Substitutions in a minibinder against holo-[acyl-carrier-protein] synthase

The target is bacterial holo-[acyl-carrier-protein] synthase.

Target sequence: MKITGLGTDIVEVERIAEFAKNSAALERVFSKTELEYCLNKKNKYEHLAVRFAAKEAVYKALPFGGVALKDIEVSNLSDGSPQVTVNDKRAETFKINISLSHTKNYATAVALVTEYEDNK

Starting binder sequence: EKLTEEEKDAIRRAFSFLSDERSEEALNFVFEVFDNGSKDKKKAIKDYVRKNFPDEFYRYSLILFIN

This is the structural model for those sequences.
């Protein structure tokens, strides 16, 4: 296992709430699945903010650029833990682990990108 | 490739009132122009947003306009 990148980001929940008032901007950043999950939550802006931070952390950690944030999709496993999928073929040889944290006012994320030793 | 006055107006409309329904239409137009534009057109849009709407550019617009 070889570490290829490490990324982190922090974002204010209030700025995400302002951003989210524009549906065109929201739909450009978040996938339909992410929006369906987050917008049904009571703390929707905290959920959006932590996903935004995760997308930015992953973007910074990837060894390549040009990936739209919508294509860095955040979801939850059955035990509630977060995971990320990057919809770009260049990402297929990497494993991406994320860790998320938030308060009412701030969301933060860390992304660790590792390369599989058997790049097949 | 330079921005037309219509494109500049759409950018201003899109980023002046983020919660306004009319700004959503303008933003979608800006996205279409950006996505179909040449490399020079894409740069012109990013530079215009950076100059005229720096807060939005710093946090969001650069990422909205990847490519």
């Amino acid at each position: 296992m070889k570490i290829t990148g490490l990324g982190t980001d922090i974002v204010e929940v209030e700025r995400i709430a302002e951003f989210a008032k524009n549906s065109a901007a929201l739909e450009r950043v978040f996938s339909k699945t992410e929006l369906e999950y987050c917008l049904n939550k009571k703390n929707k802006y905290e959920h959006l903010a932590v996903r935004f931070a995760a997308k930015e952390a992953v973007y910074k950690a990837l060894p390549f650029g040009g990936v739209a944030l919508k294509d860095i999709e955040v979801s939850n496993l059955s035990d509630g833990s977060p995971q990320v999928t990057v919809n770009d073929k260049r990402a297929e040889t990497f494993k991406i682990n994320i860790s998320l944290s938030h308060t009412k006012n701030y969301a933060t994320a860390v992304a660790l990108v590792t390369e599989y030793e058997d790049n097949k | 490739e330079k921005l037309t006055e219509e494109e500049k107006d759409a950018i201003r409309r899109a980023f002046s009132f983020l919660s306004d329904e009319r700004s959503e239409e303008a933003l979608n137009f800006v996205f279409e122009v950006f996505d179909n534009g040449s490399k020079d057109k894409k740069k012109a849009i990013k530079d215009y947003v950076r100059k005229n709407f720096p807060d939005e550019f710093y946090r969001y617009s650069l990422i909205l306009f990847i490519n």

The structures here are computed models, so every effect on binding is a prediction rather than a measurement.

1. The starting design has no reliable pose, so Asn28, in the binder's second helix, has no known partner. What does N28R do? Result: The variant is expected to be a stronger binder and becomes the parent. The new arginine forms a salt bridge with target Glu27, hydrogen-bonds to target Ser23 and rests against target Ala24. Its length and positive charge probably let it anchor the helix in a way that asparagine cannot.

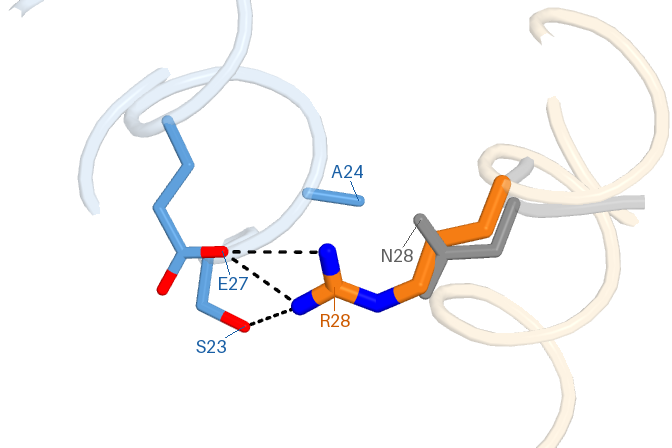
N28R beside target Ser23, Ala24 and Glu27, with the old side chain in gray, the new one in orange and target residues in blue. Dashes in these pictures mark polar contacts in a single prediction; only those that persist from model to model count as bonds in the text.

2. Binder Glu24, in the same helix, lies against target Ser23 and hydrogen-bonds to it, backbone included. What happens when E24D shortens the acid? Result: Predicted binding is about the same, and the parent stays. Aspartate keeps the bonds to target Ser23 and adds one to target Asn22, while binder Asn67 loses touch with target Ala68. Either acid seems able to serve these polar partners.

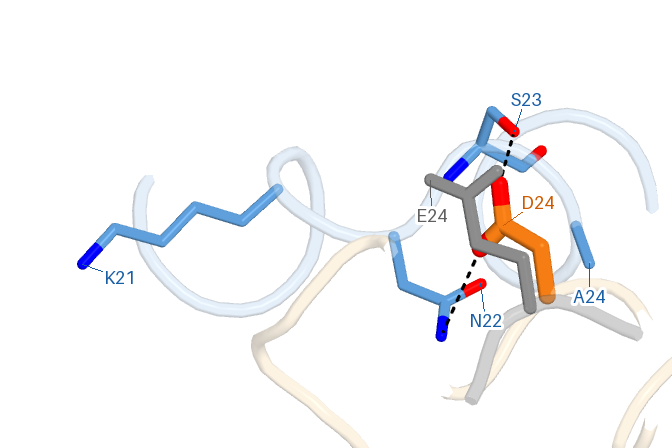
E24D with target Lys21, Asn22, Ser23 and Ala24.

3. The binder's last residue, Asn67, sits in a loop against target Ala68. How does the rigid ring of N67P fare there? Result: The variant is expected to bind much as the parent does and is not kept. Both the proline and binder Ile66 now touch target Gly66, apparently trading one modest loop contact for others of similar worth.

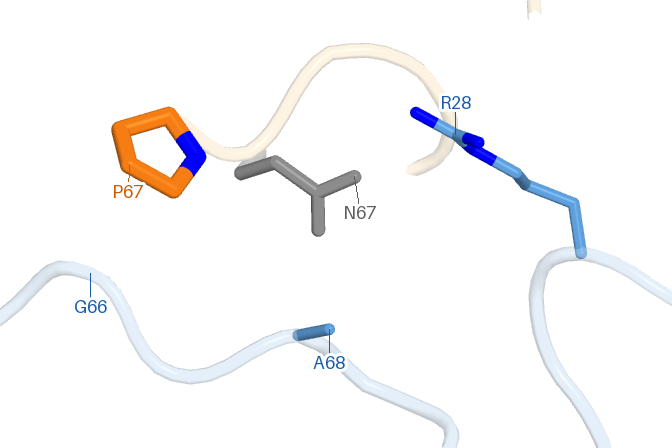
N67P with target Arg28, Gly66 and Ala68.

4. What if N67W replaces that same asparagine, the neighbor of target Ala68, with a large aromatic side chain? Result: Again no real change in binding is expected, and the parent stands. Tryptophan only grazes target Gly66 and Val67, while binder Leu62 gains contact with target Glu56. The chain end seems to offer no pocket for the extra bulk.

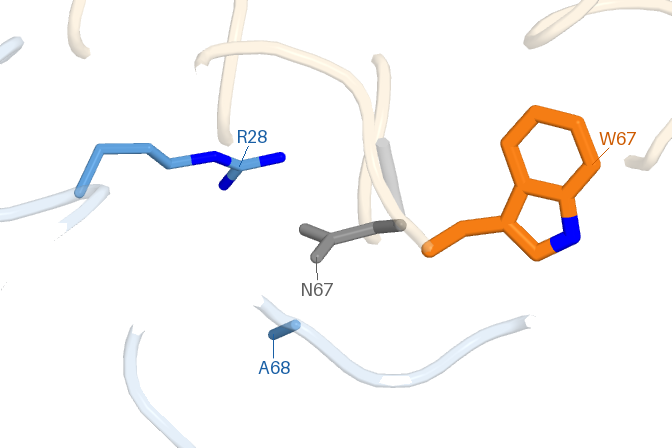
N67W with target Arg28 and Ala68.

5. Binder Phe31, in the second helix, rests against target Ala24 and Arg28. What comes of making it small and polar with F31N? Result: A much weaker binder is expected, and the variant is dropped. It has no dependable pose. A broad nonpolar ring suits an alanine methyl group and the flank of an arginine, and asparagine probably cannot replace that surface.

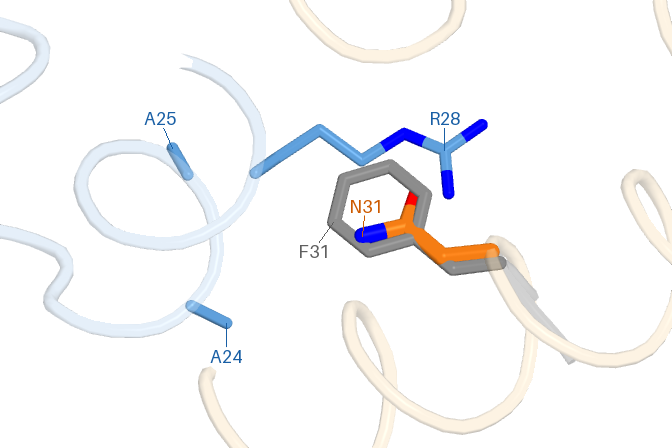
F31N laid onto the parent's pose, with target Ala24, Ala25 and Arg28.

6. Binder Ser23, early in the second helix, just brushes target Asn22, and binder Asn67 touches target Ala68. How do S23P and N67T act together? Result: This variant is expected to be a far weaker binder, so neither substitution is kept. The model cannot place it with confidence. Proline lacks a backbone NH and could disturb the helix, and position 67 has tolerated other residues, so S23P is the likelier cause, although the pair is not tested separately.

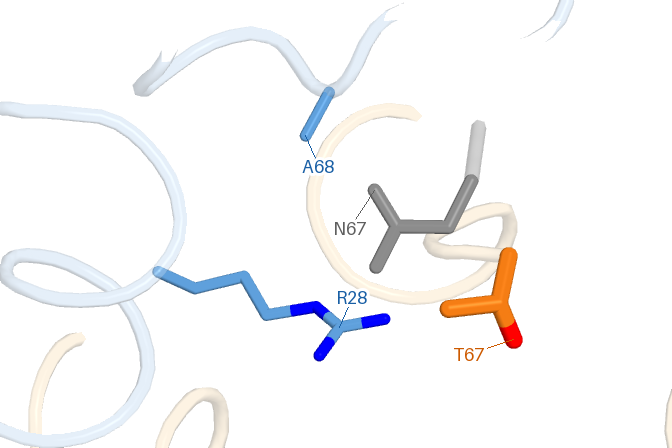
N67T, with the variant laid onto the parent's pose, near target Arg28 and Ala68.

7. In the binder's fourth helix, Leu64 sits against target Phe19 and Ala25, and its backbone hydrogen-bonds to target Arg28. What is the effect of L64K? Result: The parent is retained, as the variant is expected to bind far more weakly. No reliable pose emerges. Lysine would bring a positive charge into a nonpolar patch next to an arginine, which is probably costly on both counts.

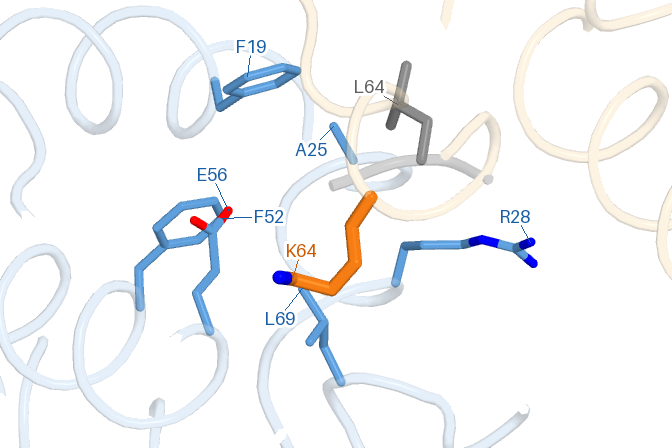
L64K laid onto the parent's pose, with target Phe19, Ala25, Arg28, Phe52, Glu56 and Leu69.

8. Back at binder Phe31, against target Ala24 and Arg28, F31Y keeps the ring and adds a hydroxyl. How does that compare? Result: It too is expected to be a much weaker binder and is set aside. Its placement on the target is uncertain. An aromatic ring alone seems insufficient, perhaps because the hydroxyl lacks room or a hydrogen-bonding partner.

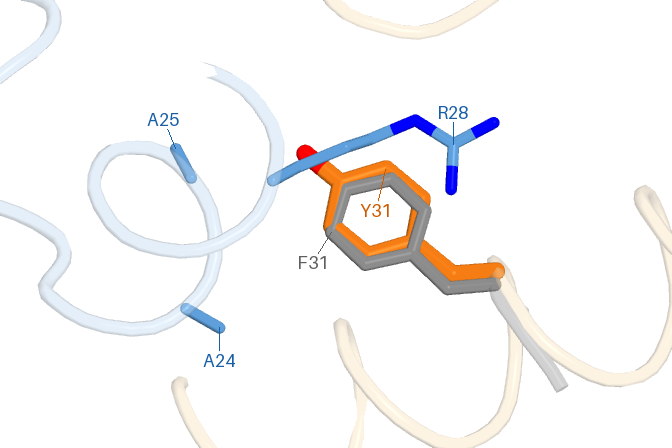
F31Y with target Ala24, Ala25 and Arg28.

9. Binder Glu24 hydrogen-bonds to target Ser23. What follows when E24Y swaps the acid for an aromatic residue? Result: The expectation is a weaker binder, and the parent is unchanged. There is no trustworthy pose to inspect. Since both glutamate and aspartate are accommodated, the bulky ring may simply fit poorly along this polar stretch.

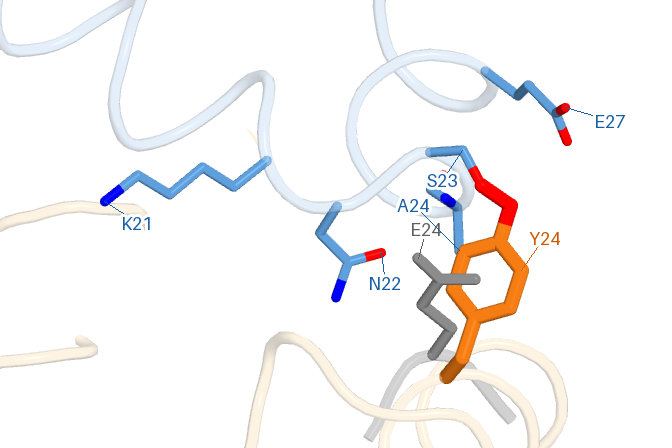
E24Y with target Lys21, Asn22, Ser23, Ala24 and Glu27.

10. What does a long, charged side chain, F31R, do where binder Phe31 meets target Ala24 and Arg28? Result: Binding is expected to be far weaker, and the variant is discarded. It also lacks a settled pose. Repulsion from target Arg28 may contribute, but all three replacements here add polarity, which suggests that the site needs a nonpolar side chain.

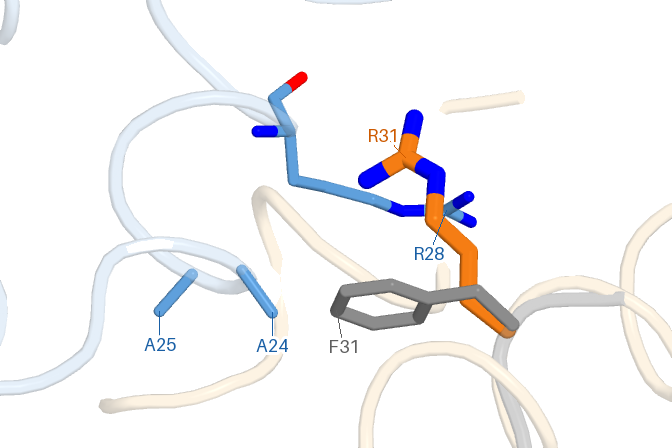
F31R laid onto the parent's pose, with target Ala24, Ala25 and Arg28.

11. Binder Leu64 touches target Phe19 and Ala25, with a backbone hydrogen bond to target Arg28. What does the larger ring of L64F bring? Result: This variant is expected to be a stronger binder and takes over as the parent. Phenylalanine keeps those interactions and also leans against target Arg28. Binder Ile66 gains contact with target Gly66, Val67 and Ala68, while binder Asn67 leaves that alanine. The ring probably fills the nonpolar patch more fully, consistent with the poor showing of lysine here.

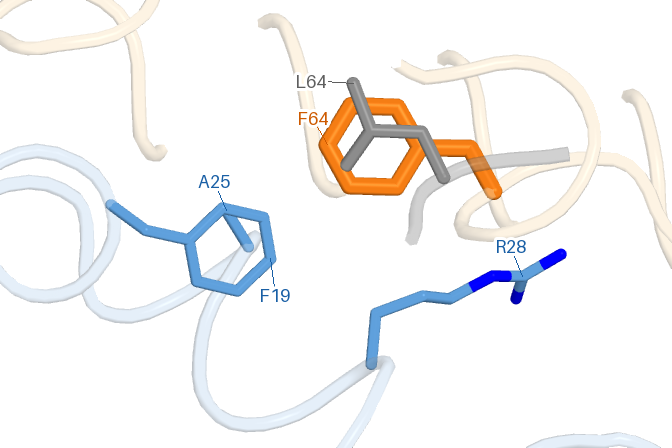
L64F with target Phe19, Ala25 and Arg28.

12. Binder Leu27, in the second helix, lies over target Ala24 and Ala25. What happens with its isomer, in L27I? Result: A far weaker binder is expected, so leucine stays. The variant has no convincing pose. Isoleucine branches closer to the backbone and favors helices less, so it may fit badly against two small residues that require a close approach.

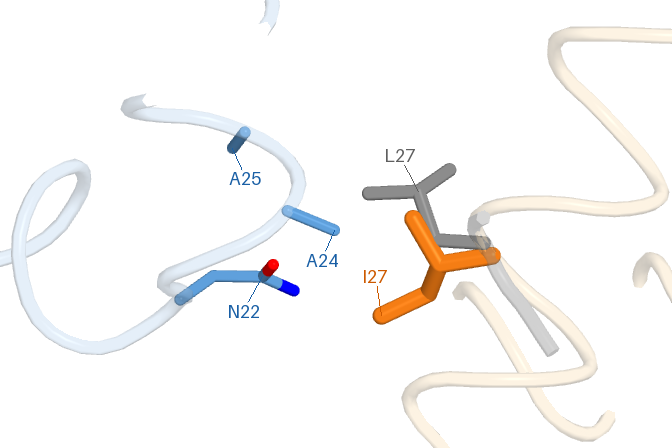
L27I with target Asn22, Ala24 and Ala25.

13. Further along that helix, binder Phe34 makes only glancing contact with target Arg28. How does F34I fare? Result: The variant is expected to be a much weaker binder and is not carried forward. Isoleucine still skims target Arg28. Binder Phe31 gains contact with target Ala24, and binder Phe64 loses its side-chain contact with target Arg28. These small shifts do not explain so large a drop, though Phe34 may support the binder's own fold.

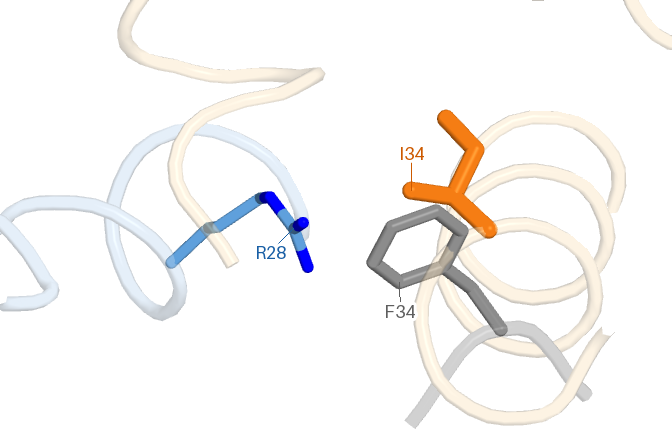
F34I with target Arg28.

14. Binder Ser19, in a loop, lightly touches target Glu18 and Lys21, and binder Leu62, in the fourth helix, rests against target Tyr59. What do S19Y and L62H do as a pair? Result: Together they are expected to make a stronger binder, and both enter the parent. Tyrosine lies against target Glu18 and Phe19, while histidine contacts and hydrogen-bonds to target Glu56. Three interactions disappear: binder Arg59's backbone bond to target Arg15, binder Ile63's contact with target Phe19, and binder Ile66's with target Tyr59. The added ring surface and a polar partner for the acid plausibly outweigh these losses, but neither substitution can be credited alone.

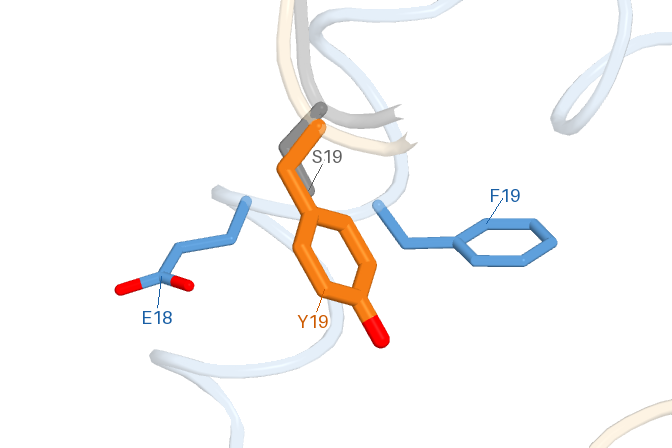
S19Y with target Glu18 and Phe19.

15. Binder Ile63, in the fourth helix, nestles against target Phe52 and Leu69. What does moving its branch point with I63L do? Result: Isoleucine is retained, because the variant is expected to be a far weaker binder. Leucine touches the same two residues, but binder Tyr19 loses target Glu18, and binder Glu24 loses both its contact with target Asn22 and its bond to the backbone of target Ser23. The altered shape may shift the whole binder, although the local contacts do not show why.

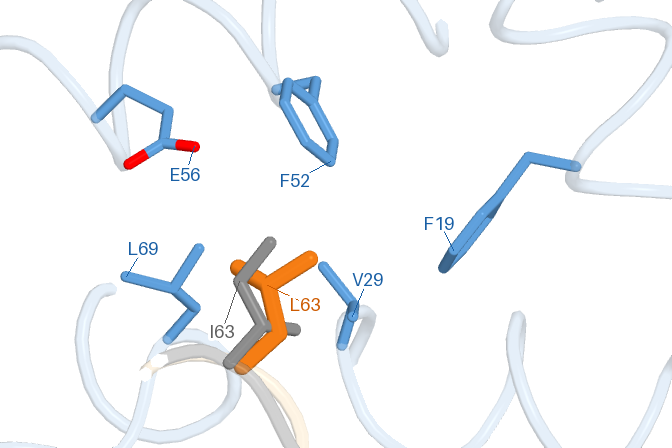
I63L with target Phe19, Val29, Phe52, Glu56 and Leu69.

16. Binder Glu24 now touches target Asn22 and Ser23, hydrogen-bonding to the latter. What happens when E24S makes it small and neutral? Result: A stronger binder is expected, and this variant becomes the parent. Serine only brushes target Asn22, Ser23 and Ala24. Binder Glu21 takes over the hydrogen bonds to target Ser23 and adds a backbone-to-backbone bond with target Lys21. Serine probably makes way for Glu21, whereas aspartate keeps the bonds for itself and tyrosine may crowd the site.

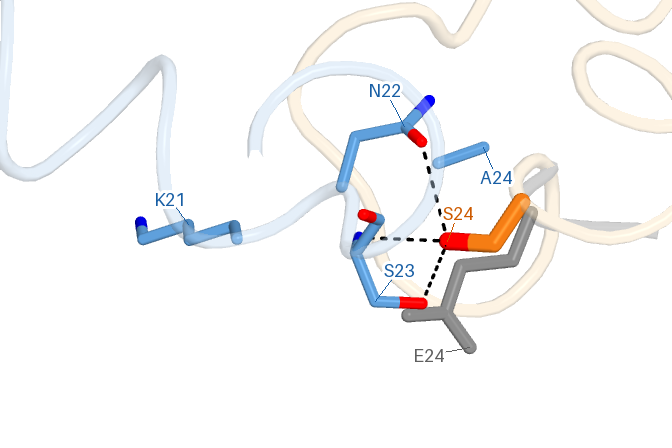
E24S with target Lys21, Asn22, Ser23 and Ala24.

17. Two binder loop residues are Lys2, which has no lasting target contact, and Asp20, which grazes target Lys21 and Asn22. What do K2L and D20E change? Result: The variant is expected to be neither a stronger nor a weaker binder, and the parent stays. Leucine makes no steady contact, and glutamate grazes the same two residues. Both positions seem peripheral to the interface.

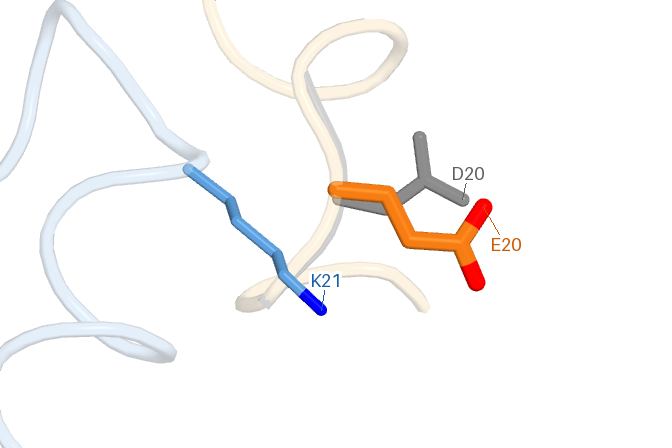
D20E with target Lys21.

The best design overall comes from variant 16 and carries S19Y, E24S, N28R, L62H and L64F. It is expected to be a far stronger binder than the starting design, and its interface is modeled with confidence.

Final binder sequence: EKLTEEEKDAIRRAFSFLYDERSSEALRFVFEVFDNGSKDKKKAIKDYVRKNFPDEFYRYSHIFFIN

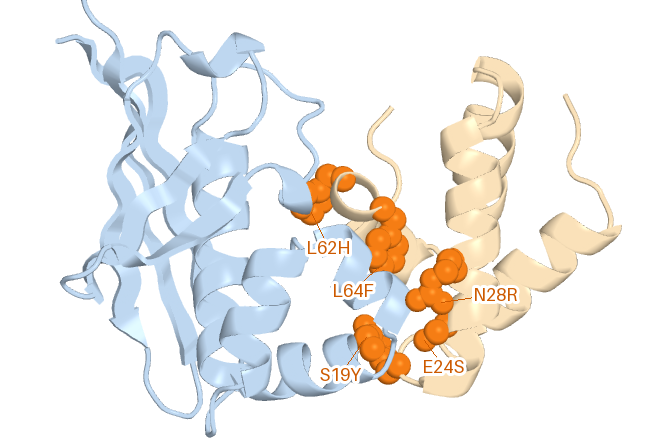
The final complex, with the target in pale blue, the binder in pale orange and the side chains that differ from the start as orange spheres.

What does this target want from a binder? The predictions favor a closely fitted nonpolar center. That means binder Leu27 over target Ala24 and Ala25, binder Phe31 against target Ala24 and Arg28, binder Ile63 against target Phe52 and Leu69, and binder Phe64 across target Phe19, Ala25 and Arg28. Binder Tyr60 also meets target Phe19, and binder Ile66 covers target Gly66 and Ala68, though neither is varied here.

Around that center, the models favor matched polar groups. Binder Arg28 pairs with target Glu27, and binder Asp35, also untested, pairs with target Arg28. A small serine at binder position 24 appears to let binder Glu21 bond to target Lys21 and Ser23. Binder Tyr19, against target Glu18 and Phe19, and binder His62, bonded to target Glu56, are favored as a pair.

The predictions argue against polar or charged side chains at binder position 31, lysine at 64, a bulky ring at 24, isoleucine at 34 and possibly proline at 23. Even exchanging leucine and isoleucine at 27 or 63 is predicted to be very costly, so shape appears to matter there as much as nonpolar character.